The binder covered a largely helical surface of a DUF2240 family protein. Nonpolar side chains ran through the middle of this surface, with a loop bearing methionine and phenylalanine at one side and several polar and charged residues around the rim.

Target sequence: MNKDWARKLIAIVAVKKQEKYSKNDFINSLSYKNHLLRPDTVTRFLNECEAEKLLIKNGDYYIPNFSTSGIIVPLDFSIDEERLFSEDVEKPLVDRILDTAAASGLLTKKETVMRARELMETMKFIDFEIALLAILSDNGIDVKSLVQEKSGN

Starting design, a 93-residue minibinder: GIEKIIELFKELTDLVKNDPEFDKDFKKNFDEILDYGGMSASEIVKKMIKNVSIFVLLLALSPNKKTKKKFKEIIKQIQKLLEKLIEELKKEQ

Co-folded model of the target and the binder:
């Protein structure tokens, strides 16, 4: 699955700022309003997003398993349904952490990198991604989803 | 030695378990983190390094500055002891 496209599709639905979304919320937003997916493809999309842990199923509802606030969707955004499911594309975790920092308005990407490198000088046995997450947390940025992903949950 | 590092990891698990402000999703079973039975010294060190990374991630989720400070202090002690243990293992080779 092209996870970069999948995250953008979910972020479009999440504009409603709800805690959870039904299958019909996805159909209305992605098919009827935005013409990005055919209605009969949405079920496959939801199933594959659950399998990839991009969505968590809660009864008849779905909950995004990542922060949608760091995702920029261009006005001319479009997808190819065949490529959506057949490609294995995802922006590296480092870049997604830095995008989240920048989207918060509390840190620049440069500041985040610099502070993470400084932390690694004093805190041994951690990698760069862990250091970045610690810097985001120290600045009050919600990192729960990113930490879960780094830990393999 | 190794026993002191395990004691410090136990102290970290207790901080997570005993703090009601920690998210319940991250209060998972810590028995595996504390289990080093049947391992070579090299395997123990590798697991301890991975466990440091786990607790730094939990530090990032820490609910308050007091808990973060205490976590950082214990992690710093673990790192110092672990560096000494690694150096001792290199001398045996």
């Amino acid at each position: 699955m092209n996870k970069d496209w999948a995250r953008k599709l979910i972020a479009i639905v999440a504009v409603k700022k709800q805690e959870k979304y039904s299958k019909n919320d996805f159909i209305n937003s992605l098919s009827y309003k935005n013409h990005l997916l055919r209605p009969d493809t949405v079920t496959r999309f939801l199933n594959e997003c659950e399998a990839e842990k991009l969505l968590i199923k809660n009864g008849d509802y779905y909950i995004p398993n990542f922060s949608t606030s760091g995702i920029i969707v261009p006005l001319d955004f479009s997808i190819d349904e065949e490529r959506l499911f057949s490609e294995d594309v995802e922006k590296p975790l480092v870049d997604r952490i830095l995008d989240t920092a920048a989207a918060s308005g509390l840190l620049t990407k440069k500041e985040t990198v610099m502070r993470a490198r400084e932390l690694m000088e004093t805190m041994k046995f951690i990698d760069f991604e862990i250091a970045l997450l610690a810097i985001l947390s120290d600045n009050g940025i919600d990192v729960k989803s990113l930490v879960q992903e780094k830990s393999g949950n | 030695g190794i026993e002191k590092i395990i004691e410090l990891f136990k102290e970290l698990t207790d901080l997570v378990k005993n703090d009601p402000e920690f998210d319940k999703d991250f209060k998972k079973n810590f028995d595996e983190i504390l289990d080093y039975g049947g391992m070579s010294a090299s395997e123990i060190v590798k697991k301890m390094i991975k466990n440091v990374s786990i607790f730094v991630l939990l530090l990032a989720l820490s609910p308050n500055k007091k808990t973060k400070k205490k976590f950082k202090e214990i992690i710093k002690q673990i790192q110092k002891l672990l560096e000494k243990l690694i150096e001792e293992l290199k001398k045996e080779q």

None of these binders was made or assayed, and all structures and effects on binding were computed.

In the starting model, binder helix 3 laid Val56 and Leu57 against the target around Ile130, while binder Ile49, Gln79, Leu82, Glu83 and Ile86 gathered around target Phe125. At the rim, binder Lys68 reached target Ser137 and Asp138, and binder Asp23 and Asp25 paired with target Lys144. Each variant was built on the best design so far and compared with it.

## Variant 1: F26I/A60N

With F26I/A60N, the binder was predicted to hold the target less firmly. Binder Phe26, in helix 2, had rested on target Lys144 and Gln148, and the backbone of binder Ala60, in helix 3, had hydrogen-bonded to target Ser137. The variant could not be placed reliably, so its new contacts were unknown. Losing the aromatic ring or crowding the close approach at position 60 may have been responsible. The starting design was kept.

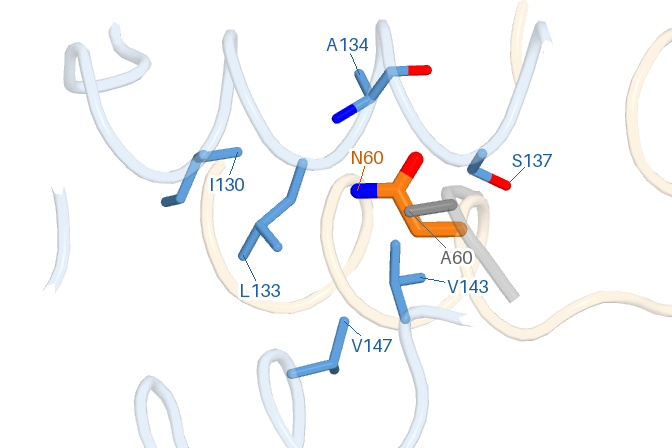
A60N near target Leu133, Ala134 and Ser137, with the old side chain in gray, the new one in orange and target residues in blue. These views use one predicted model apiece and draw its polar contacts as dashes; the text follows the consensus of the predictions, so the two can differ.

## Variant 2: I49L/L82R

For I49L/L82R, the computed consequence was much worse binding. Binder Ile49 in helix 3 and Leu82 in helix 4 had both touched target Phe125, and no dependable arrangement emerged for their replacements. Leucine preserved the nonpolar character of position 49, so the long, charged arginine beside the ring seemed the likelier cause, although the pair was not separated. Both were discarded.

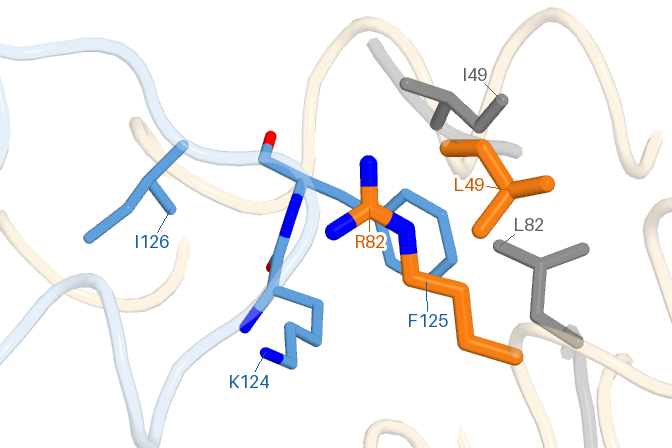
L82R and I49L near target Lys124, Phe125 and Ile126, with the variant laid onto the earlier design's pose.

## Variant 3: I49F/K68Y/E83N

Modeling suggested that, upon I49F/K68Y/E83N, the binder lost much of its affinity. In binder helix 4, Lys68 had made a hydrogen bond to target Ser137 and a salt bridge to Asp138, while binder Ile49 and Glu83 had flanked target Phe125. The new complex was too uncertain to read. Tyrosine could not have supplied lysine's charge, and the other substitutions may have disturbed the fit around the ring. None was retained.

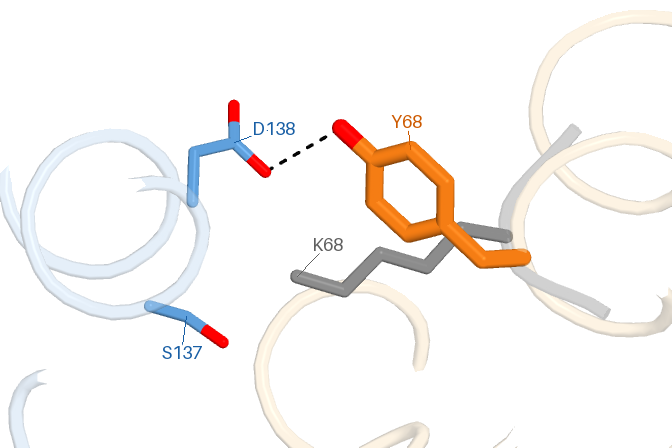
K68Y beside target Ser137 and Asp138.

## Variant 4: K28L/L61Y/K68Y

The K28L/L61Y/K68Y change hurt predicted binding. Binder Lys28, in helix 2, had hydrogen-bonded to target Asn153, and binder Leu61, in helix 3, had lain against target Val143, Lys144 and Val147. Without a trustworthy model of the variant, the cause could only be inferred: the polar contacts of both lysines were at risk, and tyrosine added bulk at position 61. The starting design remained the best so far.

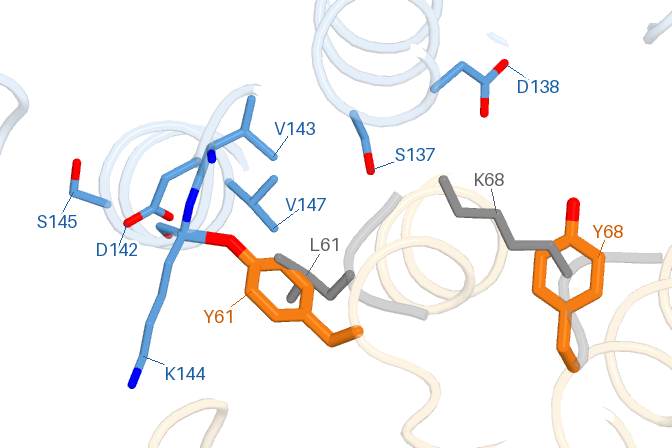
L61Y and K68Y with target Ser137, Asp138, Val143, Lys144 and Val147.

## Variant 5: I49K/K72R

Once I49K/K72R was built in, the binder was expected to be a tighter partner. Binder Lys49 still leaned on target Phe125, presumably through the nonpolar stem of its side chain. In binder helix 4, Lys72 had only grazed target Asp138, whereas Arg72 formed a salt bridge with it. Arginine's reach and broad charged group offered a plausible explanation, though neither substitution was tried alone. Both were carried forward.

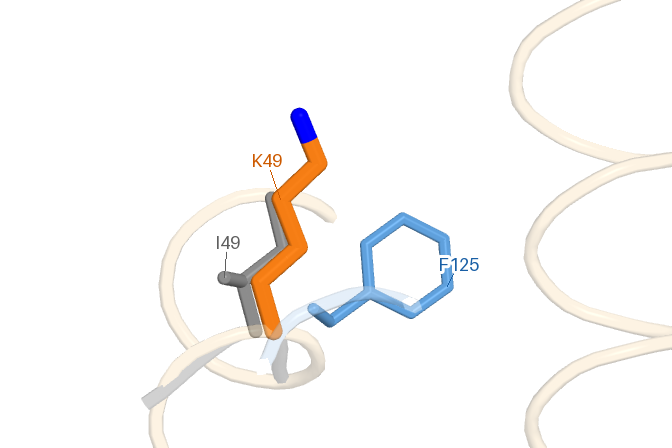
I49K beside target Phe125.

## Variant 6: S53A/P63D

Predicted affinity after S53A/P63D stood above that of the best design so far. In helix 3, binder Ser53 had hydrogen-bonded to the backbone of target Phe125, and Ala53 instead nestled against target Ile126. A small nonpolar group may have suited that spot better than a hydroxyl. Binder loop position 63 made no lasting contact before or after.

Elsewhere, binder Gln79 gained a hydrogen bond to the backbone of target Thr122, binder Leu61 left target Val143, and binder Lys68 lost a bond to the backbone of target Ser137. The pair was kept, with the credit unresolved.

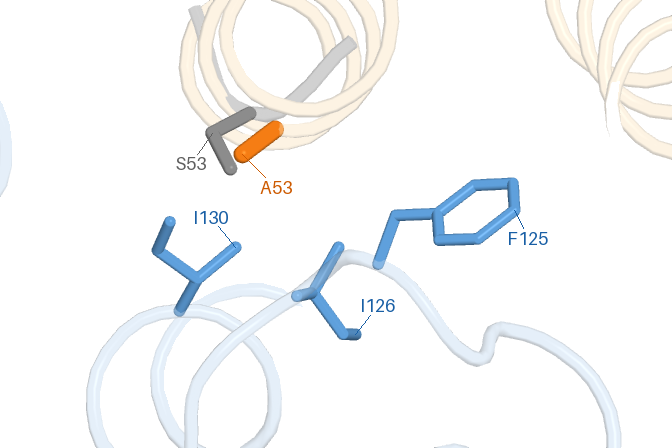
S53A with target Phe125, Ile126 and Ile130.

## Variant 7: K47R/I54L/L61K/Q79D

With K47R/I54L/L61K/Q79D, the modelled binder held the target more firmly. Positions 47 and 54 of binder helix 3 stayed out of regular contact, and binder Lys61 lay along target Lys144 and Val147 as leucine had. In helix 4, binder Asp79 remained against target Met123 and Phe125, but hydrogen-bonded to the backbone of Lys124 where glutamine had used Thr122.

Binder Ile75 also met target Met123, and binder Lys68 regained the backbone of target Ser137 while losing its salt bridge to Asp138. Helix 4 may have sat better against the target loop, but no single substitution could be credited. All four were carried forward.

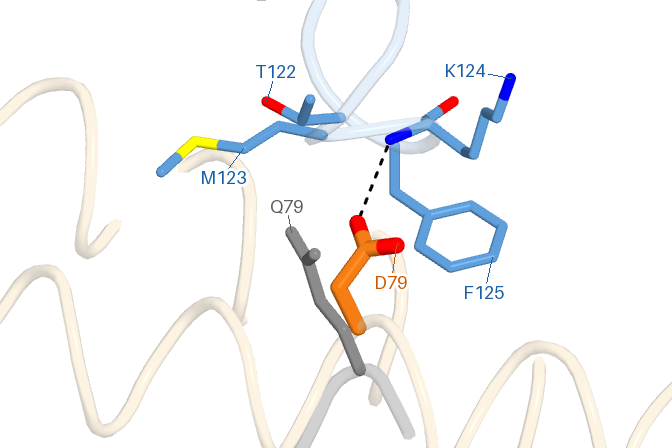
Q79D with target Thr122, Met123, Lys124 and Phe125.

## Variant 8: A60N/K68T

For A60N/K68T, the prediction was that binding worsened sharply. Binder Asn60 kept the backbone hydrogen bond to target Ser137 and added packing against Leu133, Ala134 and Ser137. Binder Thr68, however, made neither of lysine's hydrogen bonds to that serine, probably because it was too short.

Binder Asp63 picked up a salt bridge to target Lys144, binder Asp79 bonded to the backbone of target Phe125, and binder Lys76 replaced Ile75 against target Met123. These additions evidently did not offset the loss of lysine, possible crowding at position 60, or both. The variant was dropped.

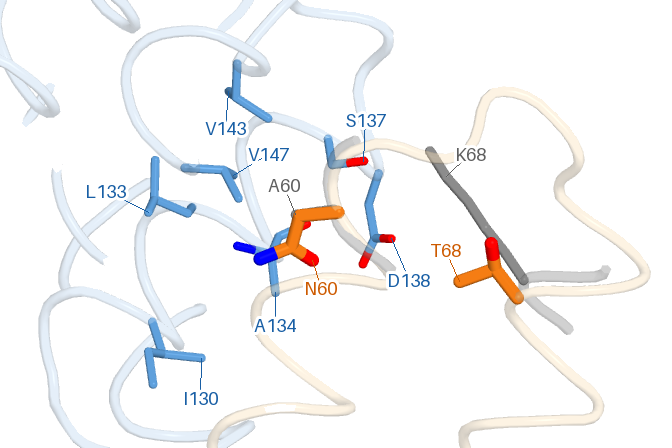
A60N and K68T with target Leu133, Ala134, Ser137 and Asp138.

## Variant 9: I75L/L85F

Modeling suggested that, upon I75L/L85F, the binder roughly retained its affinity. In binder helix 4, Leu75 only brushed target Met123, where isoleucine had packed, and position 85 stayed off the interface. The new contacts of binder Asp63, Lys76 and Asp79 seen in variant 8 appeared again and may have compensated. Neither substitution was adopted.

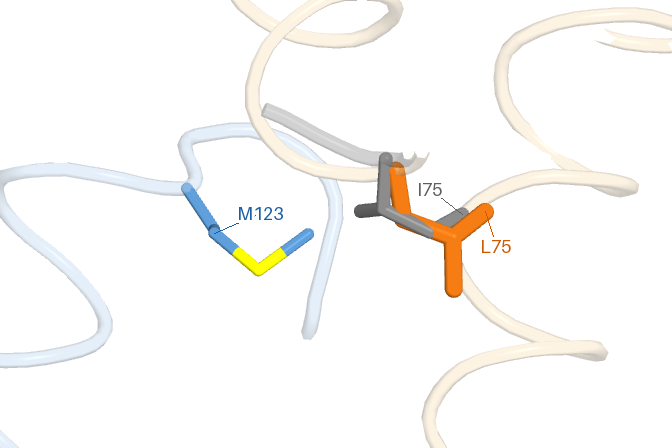
I75L beside target Met123.

## Variant 10: L82D/I86V

The L82D/I86V change badly hurt computed binding. Binder Leu82 and Ile86, a turn apart in helix 4, had both pressed on target Phe125. No reliable complex was obtained, but placing a carboxylate by the ring and shortening its neighbor probably stripped away nonpolar cover. Charges of both signs at position 82 had now accompanied large losses. The pair was rejected.

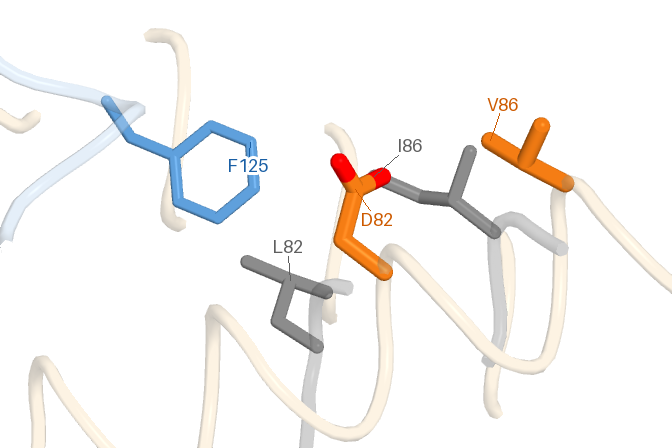
L82D and I86V around target Phe125, with the variant laid onto the earlier design's pose.

## Variant 11: D63Q/E83Y

With D63Q/E83Y built in, the binder was expected to be an essentially unchanged partner. Binder loop residue 63 traded a glancing contact with target Lys144 for one with Asp142. Binder Tyr83 lay against target Lys124 and Phe125 just as glutamate had, suggesting some tolerance at this helix 4 position. Binder Lys76 again reached target Met123, and binder Asp79 the backbone of target Phe125, without net benefit. The best design so far was retained.

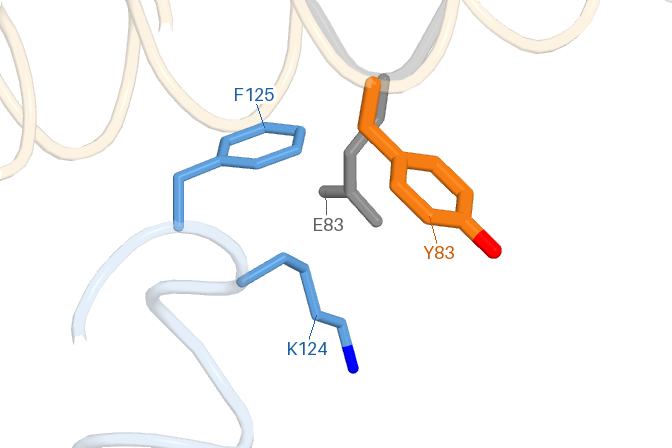
E83Y beside target Lys124 and Phe125.

## Variant 12: K49M/L57Y

Predicted affinity after K49M/L57Y stood far below that of the best design so far. Binder Lys49 had touched target Phe125, and binder Leu57 had sat among target Ile130, Val147, Lys150 and Ser151. The variant's placement was uncertain. Since position 49 had accepted both isoleucine and lysine, an oversized tyrosine at 57 was the more plausible cause. Neither substitution was kept.

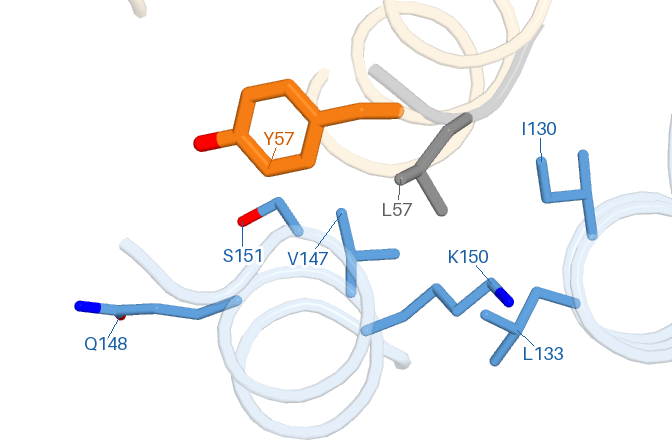
L57Y among target Ile130, Val147, Lys150 and Ser151, with the variant laid onto the earlier design's pose.

## Variant 13: D19L/I33L/S62I

With D19L/I33L/S62I, the binder was predicted to hold the target far less firmly. Binder positions 19, in a loop, and 33, in helix 2, had no persistent contact in either form. Binder loop residue Ser62 had skimmed target Ser137, which isoleucine no longer did. Target Lys144 lost its packing with binder Lys61 and gained a salt bridge to binder Asp63. These small shifts did not explain so large a loss, and the variant was set aside.

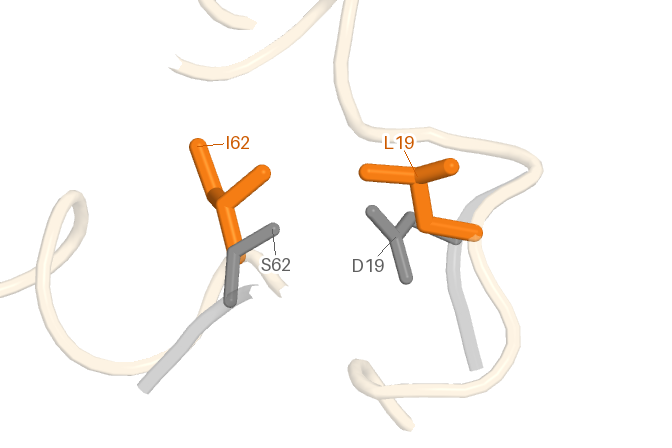
S62I and D19L, with the old binder laid onto the new pose and no target residue close enough to draw.

## Variant 14: L57Q/K68E

For L57Q/K68E, computed binding worsened greatly. The binder could not be positioned with confidence, but the old contacts suggested two reasons. Glutamine put a polar amide where binder Leu57 had met target Ile130 and Val147. Glutamate replaced binder Lys68, a hydrogen-bond donor to target Ser137, with a negative charge near target Asp138. Both were discarded.

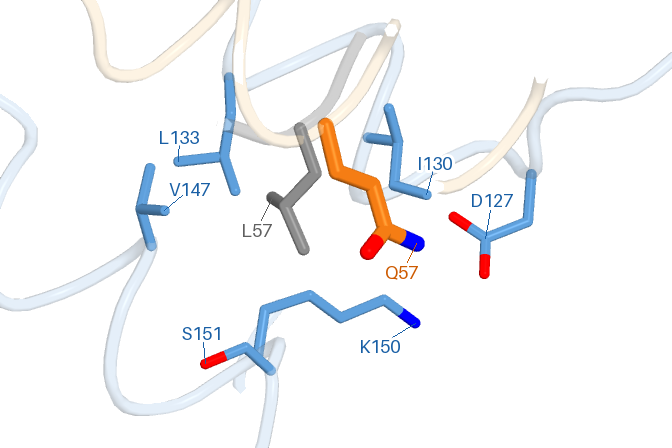
L57Q among target Ile130, Val147, Lys150 and Ser151, with the variant laid onto the earlier design's pose.

## Variant 15: G1M/K50G/K76I

Modeling suggested that, upon G1M/K50G/K76I, the binder gained affinity. Neither its first residue nor position 50 in helix 3 engaged the target before or after. In helix 4, binder Ile76 made marginal contact with target Met123, where lysine had made no consistent contact. A nonpolar neighbor could suit methionine, but so faint a touch left the gain largely unexplained. All three substitutions were kept.

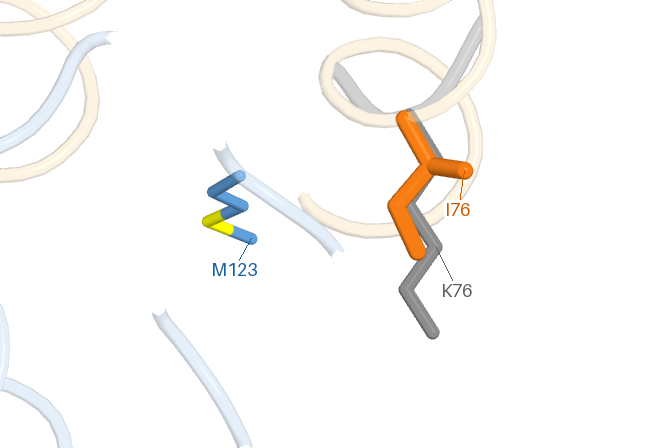
K76I beside target Met123.

## The resulting design

Variant 15 was the best overall and was predicted to bind far better than the starting design. It carried G1M/K47R/I49K/K50G/S53A/I54L/L61K/P63D/K72R/K76I/Q79D.

Final sequence: MIEKIIELFKELTDLVKNDPEFDKDFKKNFDEILDYGGMSASEIVKRMKGNVALFVLLLAKSDNKKTKKKFREIIIQIDKLLEKLIEELKKEQ

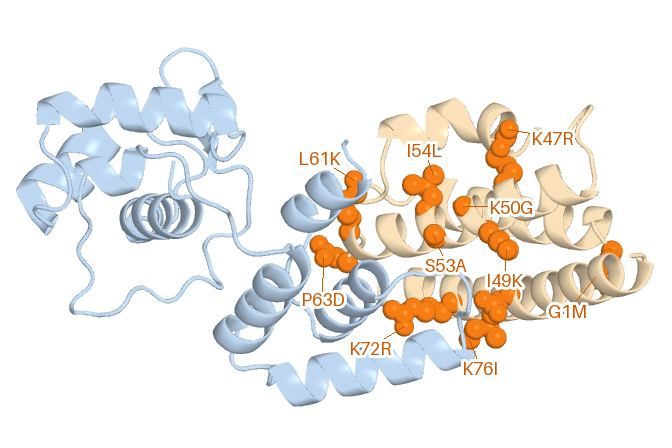
The whole final complex, with the target in pale blue, the binder in pale orange and side chains that differ from the start as orange spheres.

## What the predictions favored

Substitutions always came in groups, so preferences at single positions remained inferences. The predictions favored a nonpolar center: binder Leu82 and Ile86 on target Phe125, binder Val56 and Leu57 around target Ile130, binder Ile75 on target Met123, and a small alanine at binder position 53. Around it, long side chains with charged tips suited binder positions 49, 61 and 83, and tyrosine also appeared acceptable at 83.

The favored polar contacts joined binder Lys68 and the backbone of Ala60 to target Ser137, binder Arg72 to target Asp138, and binder Asp79 to the backbone of target Lys124. On the binder, the predictions argued against a charge at 82, a bulky or polar residue at 57, asparagine at 60, and every tried replacement of Lys68.